Antibody Fv variants against a bacterial carrier domain-containing protein

The target was a bacterial carrier domain-containing protein.

Target sequence: MEQLDTTIFEALLAVAPEADPAALDPERPFRDQIDIDSVDFLNFVLGLEKRLNISVPDLEYPQLSTLAGCRAFLARAVESC

Starting Fv, numbered sequentially along each chain: VH: QVQLQESGPGLVKPSETLSLTCTVSGFSVSSYELHWVRQAPGKGLEWLGVIYKKGKTTYNTPFTSRLTISVDTSKNQFSLKLSSVTAADTAVYYCARTEHLTFDHWGQGTLVTVSS VL: EIVLTQSPDFQSVTPKEKVTITCRASQSDFFAVHWYQQKPDQSPKLLIKHATVLESGIPSRFSGSGSGTDFTLTINSLEAEDAATYYCQQSGPGSITFGQGTKLEIK

Modelled complex:
């Protein structure tokens, strides 16, 4: 639980170091709240995969565009490992 | 060297099942997301569905009742079955893989004609 | 479902001219638009990934730009071998979508 948030924030700060995770609205897309582009978002997802030793299906990438979506997906992905 | 190659009958009768196999070399079918994409003559690309690394599938909505994608890890192959075909299913069928949202390798395609 | 609308559908172009093809997504939720070239009787070939990144082995006259819902493929100084159909592609929730294609012919 807290480890997932820590991992999400670490991966996010790696691609957007000026972001403030505490200020994020969990239901809004990251791109509407912080300055990231498509390559940054890809690197964010790759960072999650590496940190959690998981594989994110390509069609699930859009779910990871919000903090709430990340929490929901990763809770399921970690549970099935 | 990464390669994908489609094989199967080039002619299928209406109402029957179209069955194709993609033979893969240079990588394991269990290591990538694998797709079927088709192209009707003179038309654009239409995504059919994907099989994920762990064997779950997602199909494009129009095909959910007719399409089955499966994998045979022992033969390093994955396959497509499309039931109840009509002339509208006549197309070149491609197998392909994605890496990070992009189709980086495609088979050369096989034309399947649905005709009486 | 995301709809990708390309413009133009068809263009007859002169060698050495600059060509611009656009792709508009119906939603801006997705960060990944990719471009493919397909010559007659061939499978598609990846040109540009993630809107702007040139695939290895692709000539530098190809470039991509755009963000949000509006994306552009540019061919600087068109060559005869660039006569082909071009597709944009995006992954969406539960589906993958291709644009309808843009056919370029050389005059």
């Amino acid at each position: 639980m807290e480890q997932l948030d820590t991992t999400i924030f670490e991966a996010l700060l790696a691609v957007a170091p000026e972001a403030d995770p505490a200020a994020l609205d969990p239901e809004r897309p990251f791109r509407d709240q912080i300055d990231i582009d498509s390559v940054d978002f890809l690197n964010f997802v790759l960072g999650l995969e590496k940190r959690l030793n998981i594989s994110v299906p390509d069609l699930e990438y859009p779910q990871l565009s919000t903090l709430a979506g990340c929490r929901a997906f990763l809770a399921r992905a970690v549970e099935s490992c | 060297q990464v390669q994908l190659q489609e094989s199967g009958p080039g002619l299928v009768k209406p109402s029957e099942t179209l069955s194709l196999t993609c033979t893969v070399s240079g990588f394991s079918v269990s290591s990538y997301e694998l797709h079927w994409v088709r192209q009707a003559p003179g038309k654009g690309l239409e995504w059919l569905g994907v099989i994920y690394k762990k064997g779950k599938t997602t199909y494009n909505t129009p095909f959910t009742s007719r399409l089955t994608i499966s994998v045979d890890t022992s033969k390093n192959q994955f396959s497509l079955k499309l039931s109840s075909v009509t002339a509208a299913d006549t197309a070149v069928y491609y197998c392909a893989r994605t890496e990070h949202l992009t189709f980086d390798h495609w088979g050369q395609g096989t034309l399947v004609t649905v005709s009486s | 479902e995301i709809v990708l609308t390309q413009s133009p559908d068809f263009q007859s172009v002169t060698p050495k001219e600059k060509v611009t093809i656009t792709c508009r997504a119906s939603q801006s939720d997705f960060f990944a638009v990719h471009w493919y070239q397909q010559k007659p009787d061939q499978s598609p070939k990846l040109l540009i990934k993630h809107a702007t990144v040139l695939e290895s082995g692709i000539p530098s006259r190809f470039s991509g730009s755009g963000s949000g819902t509006d994306f552009t493929l540019t061919i600087n100084s068109l060559e005869a071998e660039d006569a082909a159909t071009y597709y944009c592609q995006q992954s969406g929730p539960g589906s993958i979508t291709f644009g309808q294609g843009t056919k370029l012919e050389i005059k």

All structures and effects described here came from comparing computed models of the complex, and none was measured.

Round 1 combined VL S28N and D29Y in CDR-L1, and predicted affinity stayed about level with the starting design, which remained the baseline. The backbone of VL S28 had hydrogen-bonded to target R31, whereas N28 only grazed it, and Y29 lost the marginal contact that D29 had made there. Neighbouring VL F30 gained packing against target I36 and D37, which may have offset these losses.

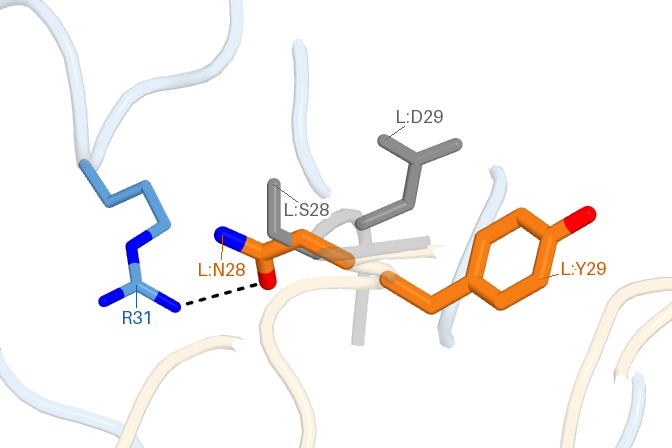
VL S28N and D29Y near target R31, with old side chains in gray, new ones in orange and the target in blue. Throughout, dashed lines are the polar contacts of just the one model drawn; the text goes by what most predictions agree on, which may be fewer bonds.

In round 2, VH E33S in CDR-H1 came out behind in the prediction and was dropped. The glutamate had lain against target P57 and D58 and hydrogen-bonded to the D58 backbone, despite the like charges. The variant could not be placed reliably, but serine was probably too short to keep those contacts.

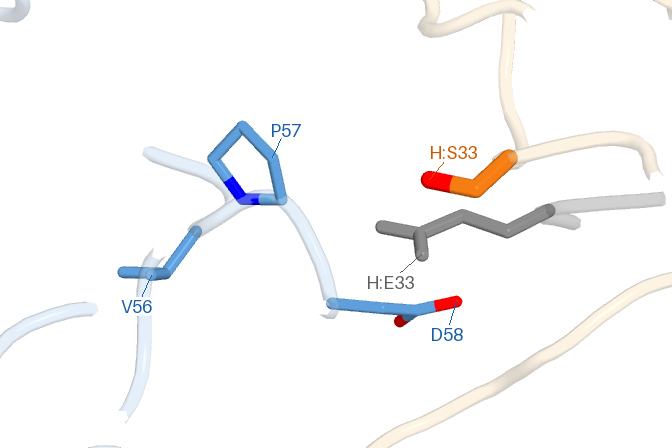
VH E33S with target V56, P57 and D58.

Round 3 tested VL A32Y in CDR-L1, which left predicted affinity essentially unchanged. The tyrosine rested against target S38, which the alanine had scarcely reached. This added contact brought no evident benefit, and the baseline kept alanine.

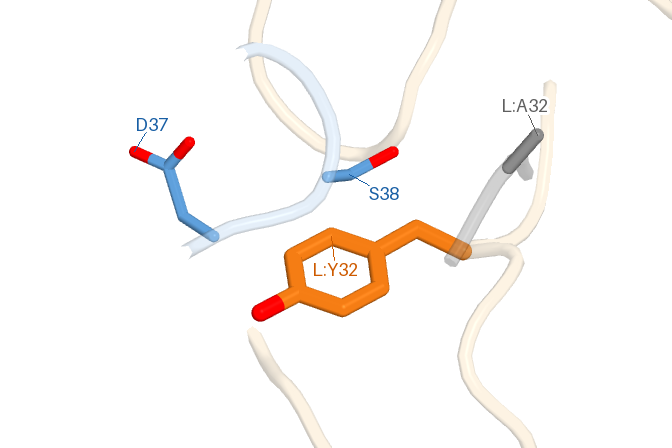
VL A32Y beside target D37 and S38.

Round 4 paired VH L101P in CDR-H3 with VL F31M in CDR-L1, and the variant was less likely to bind, by the model. In the baseline, VH L101 packed against target D58 and Y61 and formed a backbone hydrogen bond to D58, while VL F31 contacted target F41 and bonded through its backbone to S38. No dependable complex emerged. Proline, which lacks an amide hydrogen and constrains the backbone, may have disrupted the bond to D58, but this round did not separate the two substitutions. Neither was kept.

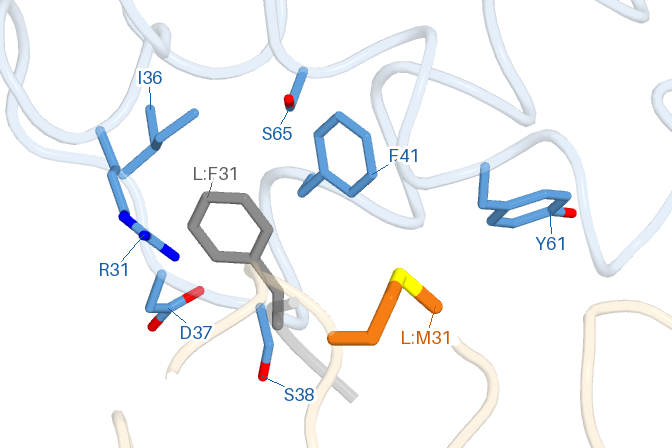
VL F31M among target residues including D37, S38 and F41.

With VH L101K and VL S28Y in round 5, predicted affinity fell sharply, and the pair was rejected. Both original residues had made backbone hydrogen bonds, to target D58 and R31 respectively, and the new contacts could not be established. Lysine may have been a poor replacement for leucine against the ring of target Y61, even with an acid nearby, although the VL tyrosine could also have been responsible.

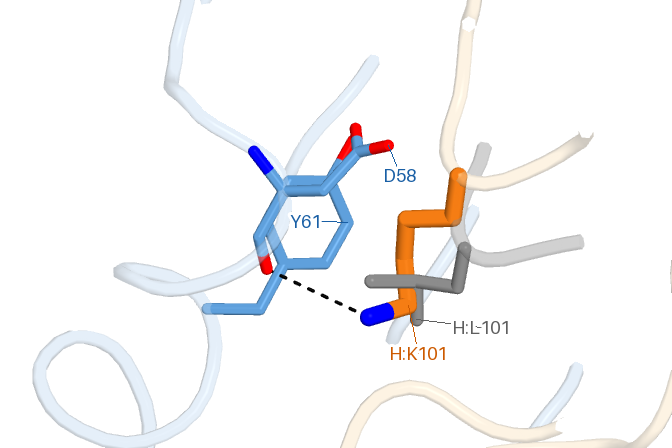
VH L101K with target D58 and Y61.

Round 6 introduced VH Y52W and K53N in CDR-H2, which together were expected to reduce affinity and were set aside. VH Y52 had packed against target P57, and VH K53 had hydrogen-bonded to S55 in the same target loop. The variant's binding geometry was uncertain. A larger ring might have fitted the proline less well, or the shorter asparagine might have failed to reach the serine.

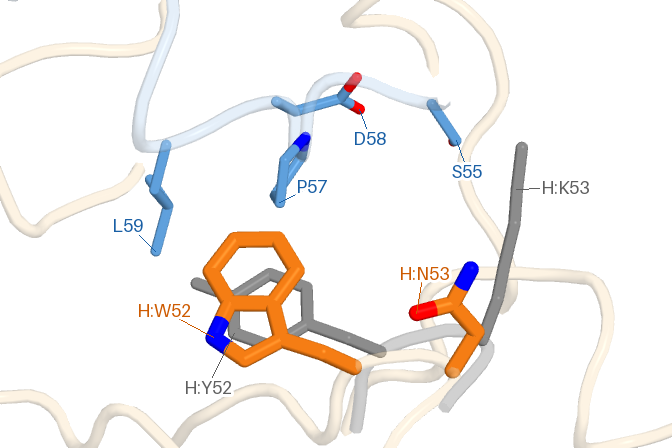
VH Y52W and K53N facing target S55, P57, D58 and L59.

In round 7, VL S91V in CDR-L3 came out ahead in the prediction and became the baseline. Serine had only brushed target L59, whereas valine packed against it, and the better hydrophobic match to this helical leucine was a plausible source of the gain. Elsewhere, VL F30 picked up contacts with target F30 and I36, while VH H100 loosened its contact with target L46.

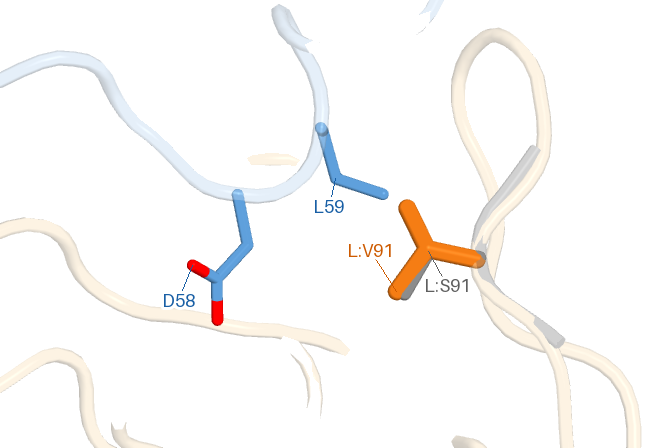
VL S91V beside target D58 and L59.

Round 8 combined VL F30M in CDR-L1 with VL S95A in CDR-L3, and the variant was about as likely to bind as the baseline, by the model. Methionine preserved the packing against target F30, R31, I36, F41 and S65, suggesting that another large hydrophobic side chain could serve here, although a backbone hydrogen bond to target S38 disappeared. Alanine, like serine, only skimmed target L59, and VL P93 lost its packing against target P62. The baseline was unchanged.

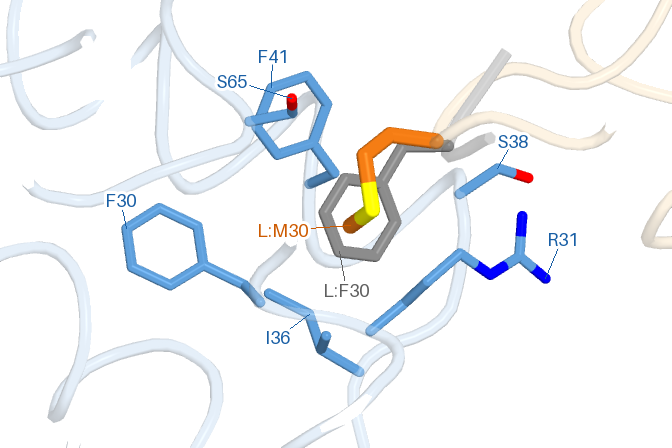
VL F30M with target F30, R31, I36, S38, F41 and S65.

VH V50E in CDR-H2, tested in round 9, came out far behind in the prediction and was discarded. The valine had sat at the edge of target L59, and the variant had no well-defined placement. Glutamate probably brought an unpaired charge into the largely hydrophobic surroundings of that leucine.

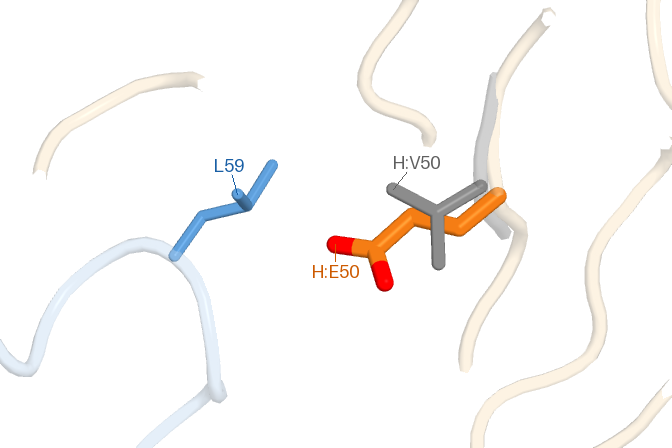
VH V50E near target L59, superimposed on the baseline pose.

Round 10 made the CDR-H3 substitution VH H100Y, which was expected to reduce affinity greatly, so histidine stayed. It had made light contact with target L42, L46, D58 and Y61. The larger tyrosine may not have fitted among these helical residues, though there was no reliable model of the variant to confirm this.

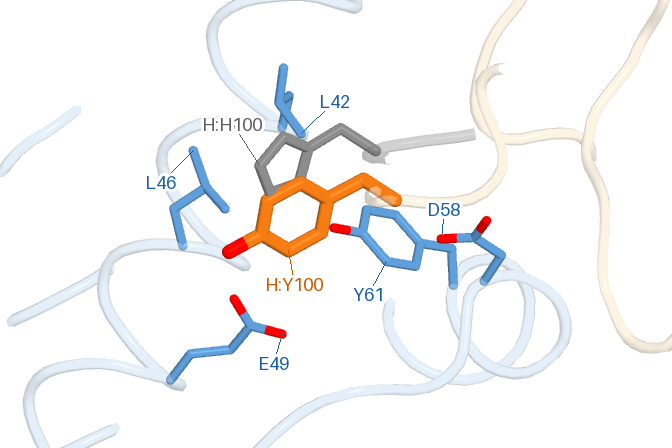
VH H100Y, superimposed on the baseline pose, with target L42, L46, E49, D58 and Y61.

In round 11, VH E33V with VL A32Y made the Fv much less likely to bind, by the model, and neither was retained. The baseline contacts were those of VH E33 with target P57 and D58 and, marginally, VL A32 with target S38; the variant's were unresolved. Because VL A32Y alone had been neutral on the earlier baseline, VH E33V was the likelier cause. Like serine, valine presumably could not replace the glutamate's hydrogen bond to the target backbone.

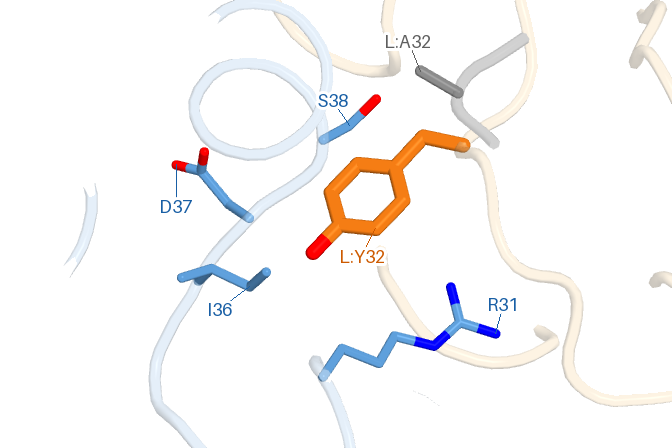
VL A32Y with target R31, I36, D37 and S38.

Round 12 introduced VL A51V in CDR-L2, and predicted affinity rose. Alanine had made no consistent contact with the target, while valine just reached target S38. The extra bulk may have filled a small gap at the rim of the interface, although so light a contact was only a partial explanation. The substitution joined VL S91V in the baseline.

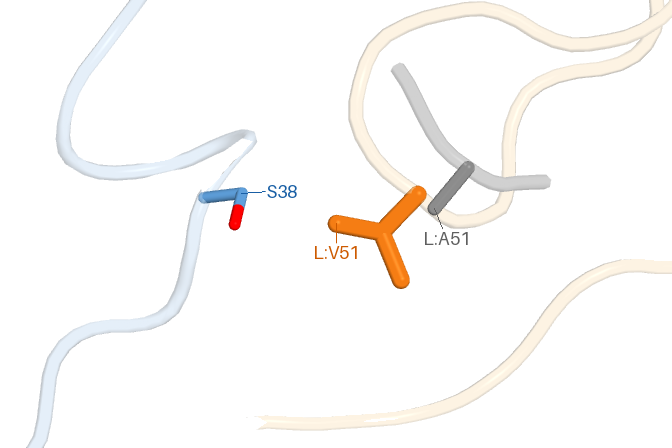
VL A51V beside target S38.

Round 13 paired VL A32N in CDR-L1 with VL P93D in CDR-L3, a combination that was expected to enhance affinity, and both were carried forward. Asparagine touched target S38 as lightly as alanine had, and aspartate gave up the proline's packing against target P62, so the local contacts did not explain the gain. VH H100 acquired a hydrogen bond to target Y61, possibly through a small shift of the interface. Neither substitution could be credited alone.

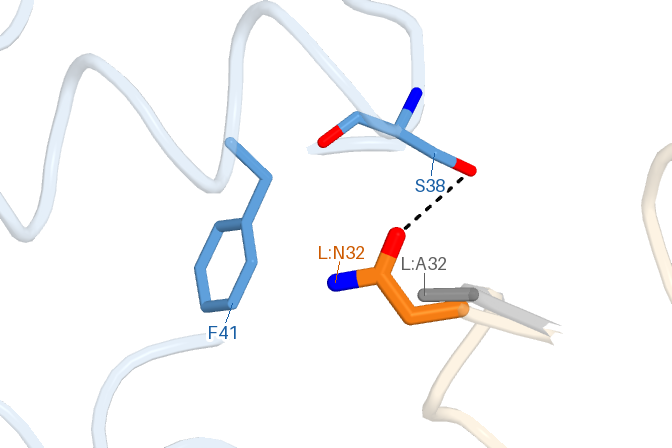
VL A32N near target S38 and F41.

Tested alone in round 14, VL F31M made no appreciable difference to predicted affinity and was not adopted. Phenylalanine in this baseline lay against target R31, D37 and S38, with a backbone hydrogen bond to S38, whereas methionine kept only glancing contacts with R31 and S38. The ring thus appeared dispensable, which pointed to VH L101P as the more probable cause of the loss in round 4.

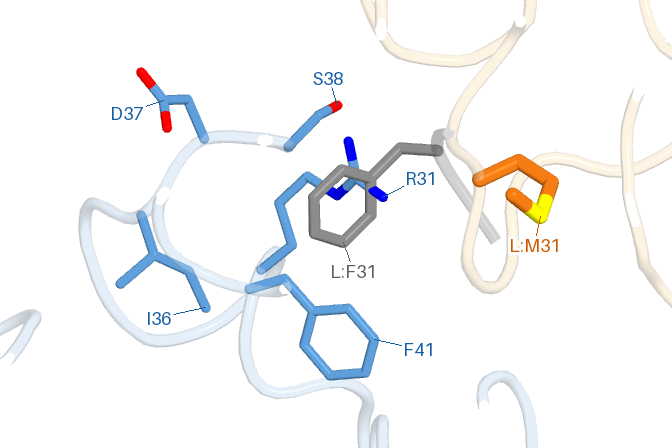
VL F31M with target R31, I36, D37, S38 and F41.

In round 15, VL G92R in CDR-L3 lowered predicted affinity steeply, and glycine was kept. Both residues made only slight contact with target P62, and VL I96 gained packing against target L59, so the contacts did not account for the result. The loop may have depended on glycine's small size or backbone freedom.

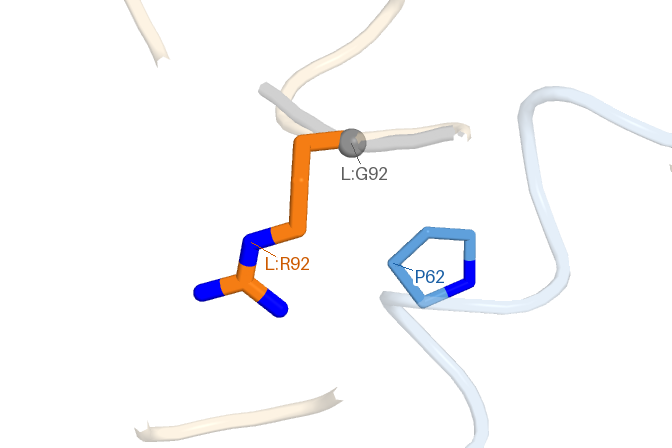
VL G92R beside target P62.

Round 16 reversed a charge in CDR-H3 with VH E99R, which came out far behind in the prediction and was rejected. Glutamate had made no stable target contact, and arginine came just within reach of target D58. VL I96 gained packing against target L59, but VH H100 lost its hydrogen bond to target Y61 and VL V51 its packing against target S38. Disturbance of the loop may have outweighed any attraction to the aspartate.

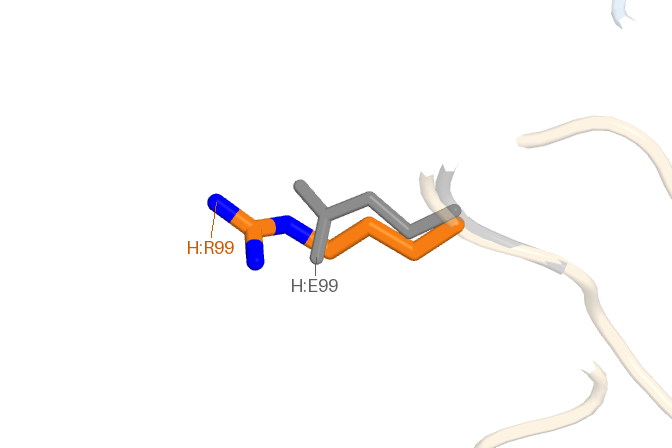
VH E99R, with no target residue close enough to be drawn.

With VH Y52W in CDR-H2 and VL G94E in CDR-L3, the round 17 variant was much less likely to bind, by the model, and the baseline stood. The tyrosine had rested against target P57 and the glycine had bordered target L59, but the variant gave no trustworthy arrangement. Tryptophan had also featured in the loss in round 6, and an acid near L59 recalled round 9, so either substitution could have contributed.

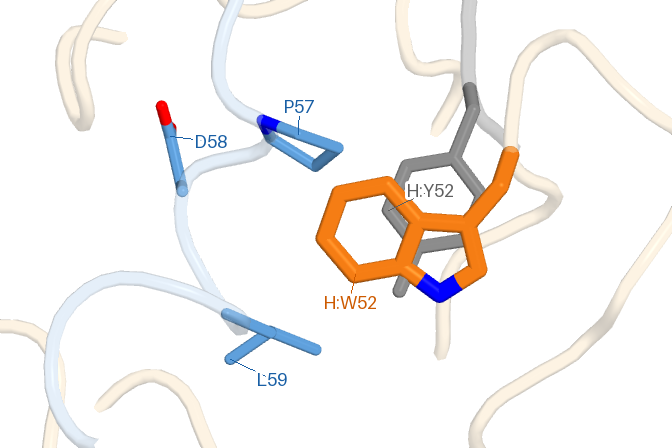
VH Y52W with target P57, D58 and L59.

The best design carried VL A32N, A51V, S91V and P93D, with VH unchanged. It came out far ahead of the starting design in the prediction, and its interface was modelled with confidence.

Final sequence: VH: QVQLQESGPGLVKPSETLSLTCTVSGFSVSSYELHWVRQAPGKGLEWLGVIYKKGKTTYNTPFTSRLTISVDTSKNQFSLKLSSVTAADTAVYYCARTEHLTFDHWGQGTLVTVSS VL: EIVLTQSPDFQSVTPKEKVTITCRASQSDFFNVHWYQQKPDQSPKLLIKHVTVLESGIPSRFSGSGSGTDFTLTINSLEAEDAATYYCQQVGDGSITFGQGTKLEIK

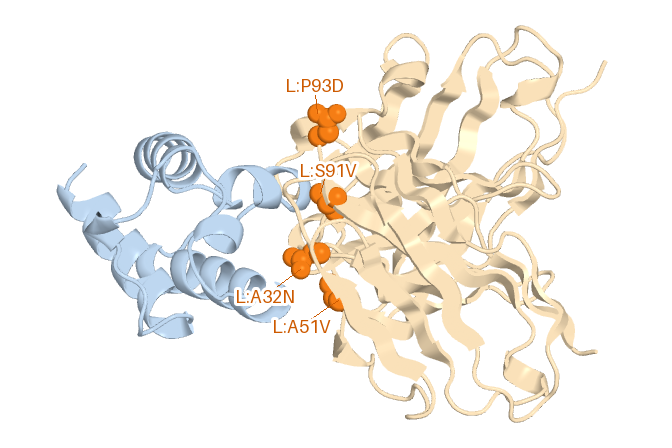
The final complex, with the target in pale blue, the Fv in pale orange and the side chains that differ from the start as orange spheres.

Overall, the predictions favored a binder that gripped the target from S55 to P62 with a mixture of hydrophobic packing and hydrogen bonds. Target L59 was best served by uncharged, largely hydrophobic neighbours, namely VH W47, VH T58 and the valine at VL 91. Target D58 was held by hydrogen bonds from VH E33, VH T98 and the backbone of VH L101, with glutamate preferred at VH 33 despite its charge. Histidine at VH 100 suited target L42, L46 and Y61. VH Y52 and K53 supplied a ring for target P57 and a hydrogen bond for target S55, although neither was varied alone.

Around target R31 and S38, the models favored a small branched side chain at VL 51 and accepted varied side chains in CDR-L1, whose hydrogen bonds came from the backbone. VL N32 and D93 were supported only as a pair. The predictions argued against an acid beside target L59, a shorter side chain at VH 33, a larger ring at VH 100 and arginine at VL 92 or VH 99. Less directly, they also disfavored tryptophan at VH 52 and proline or lysine in place of VH L101.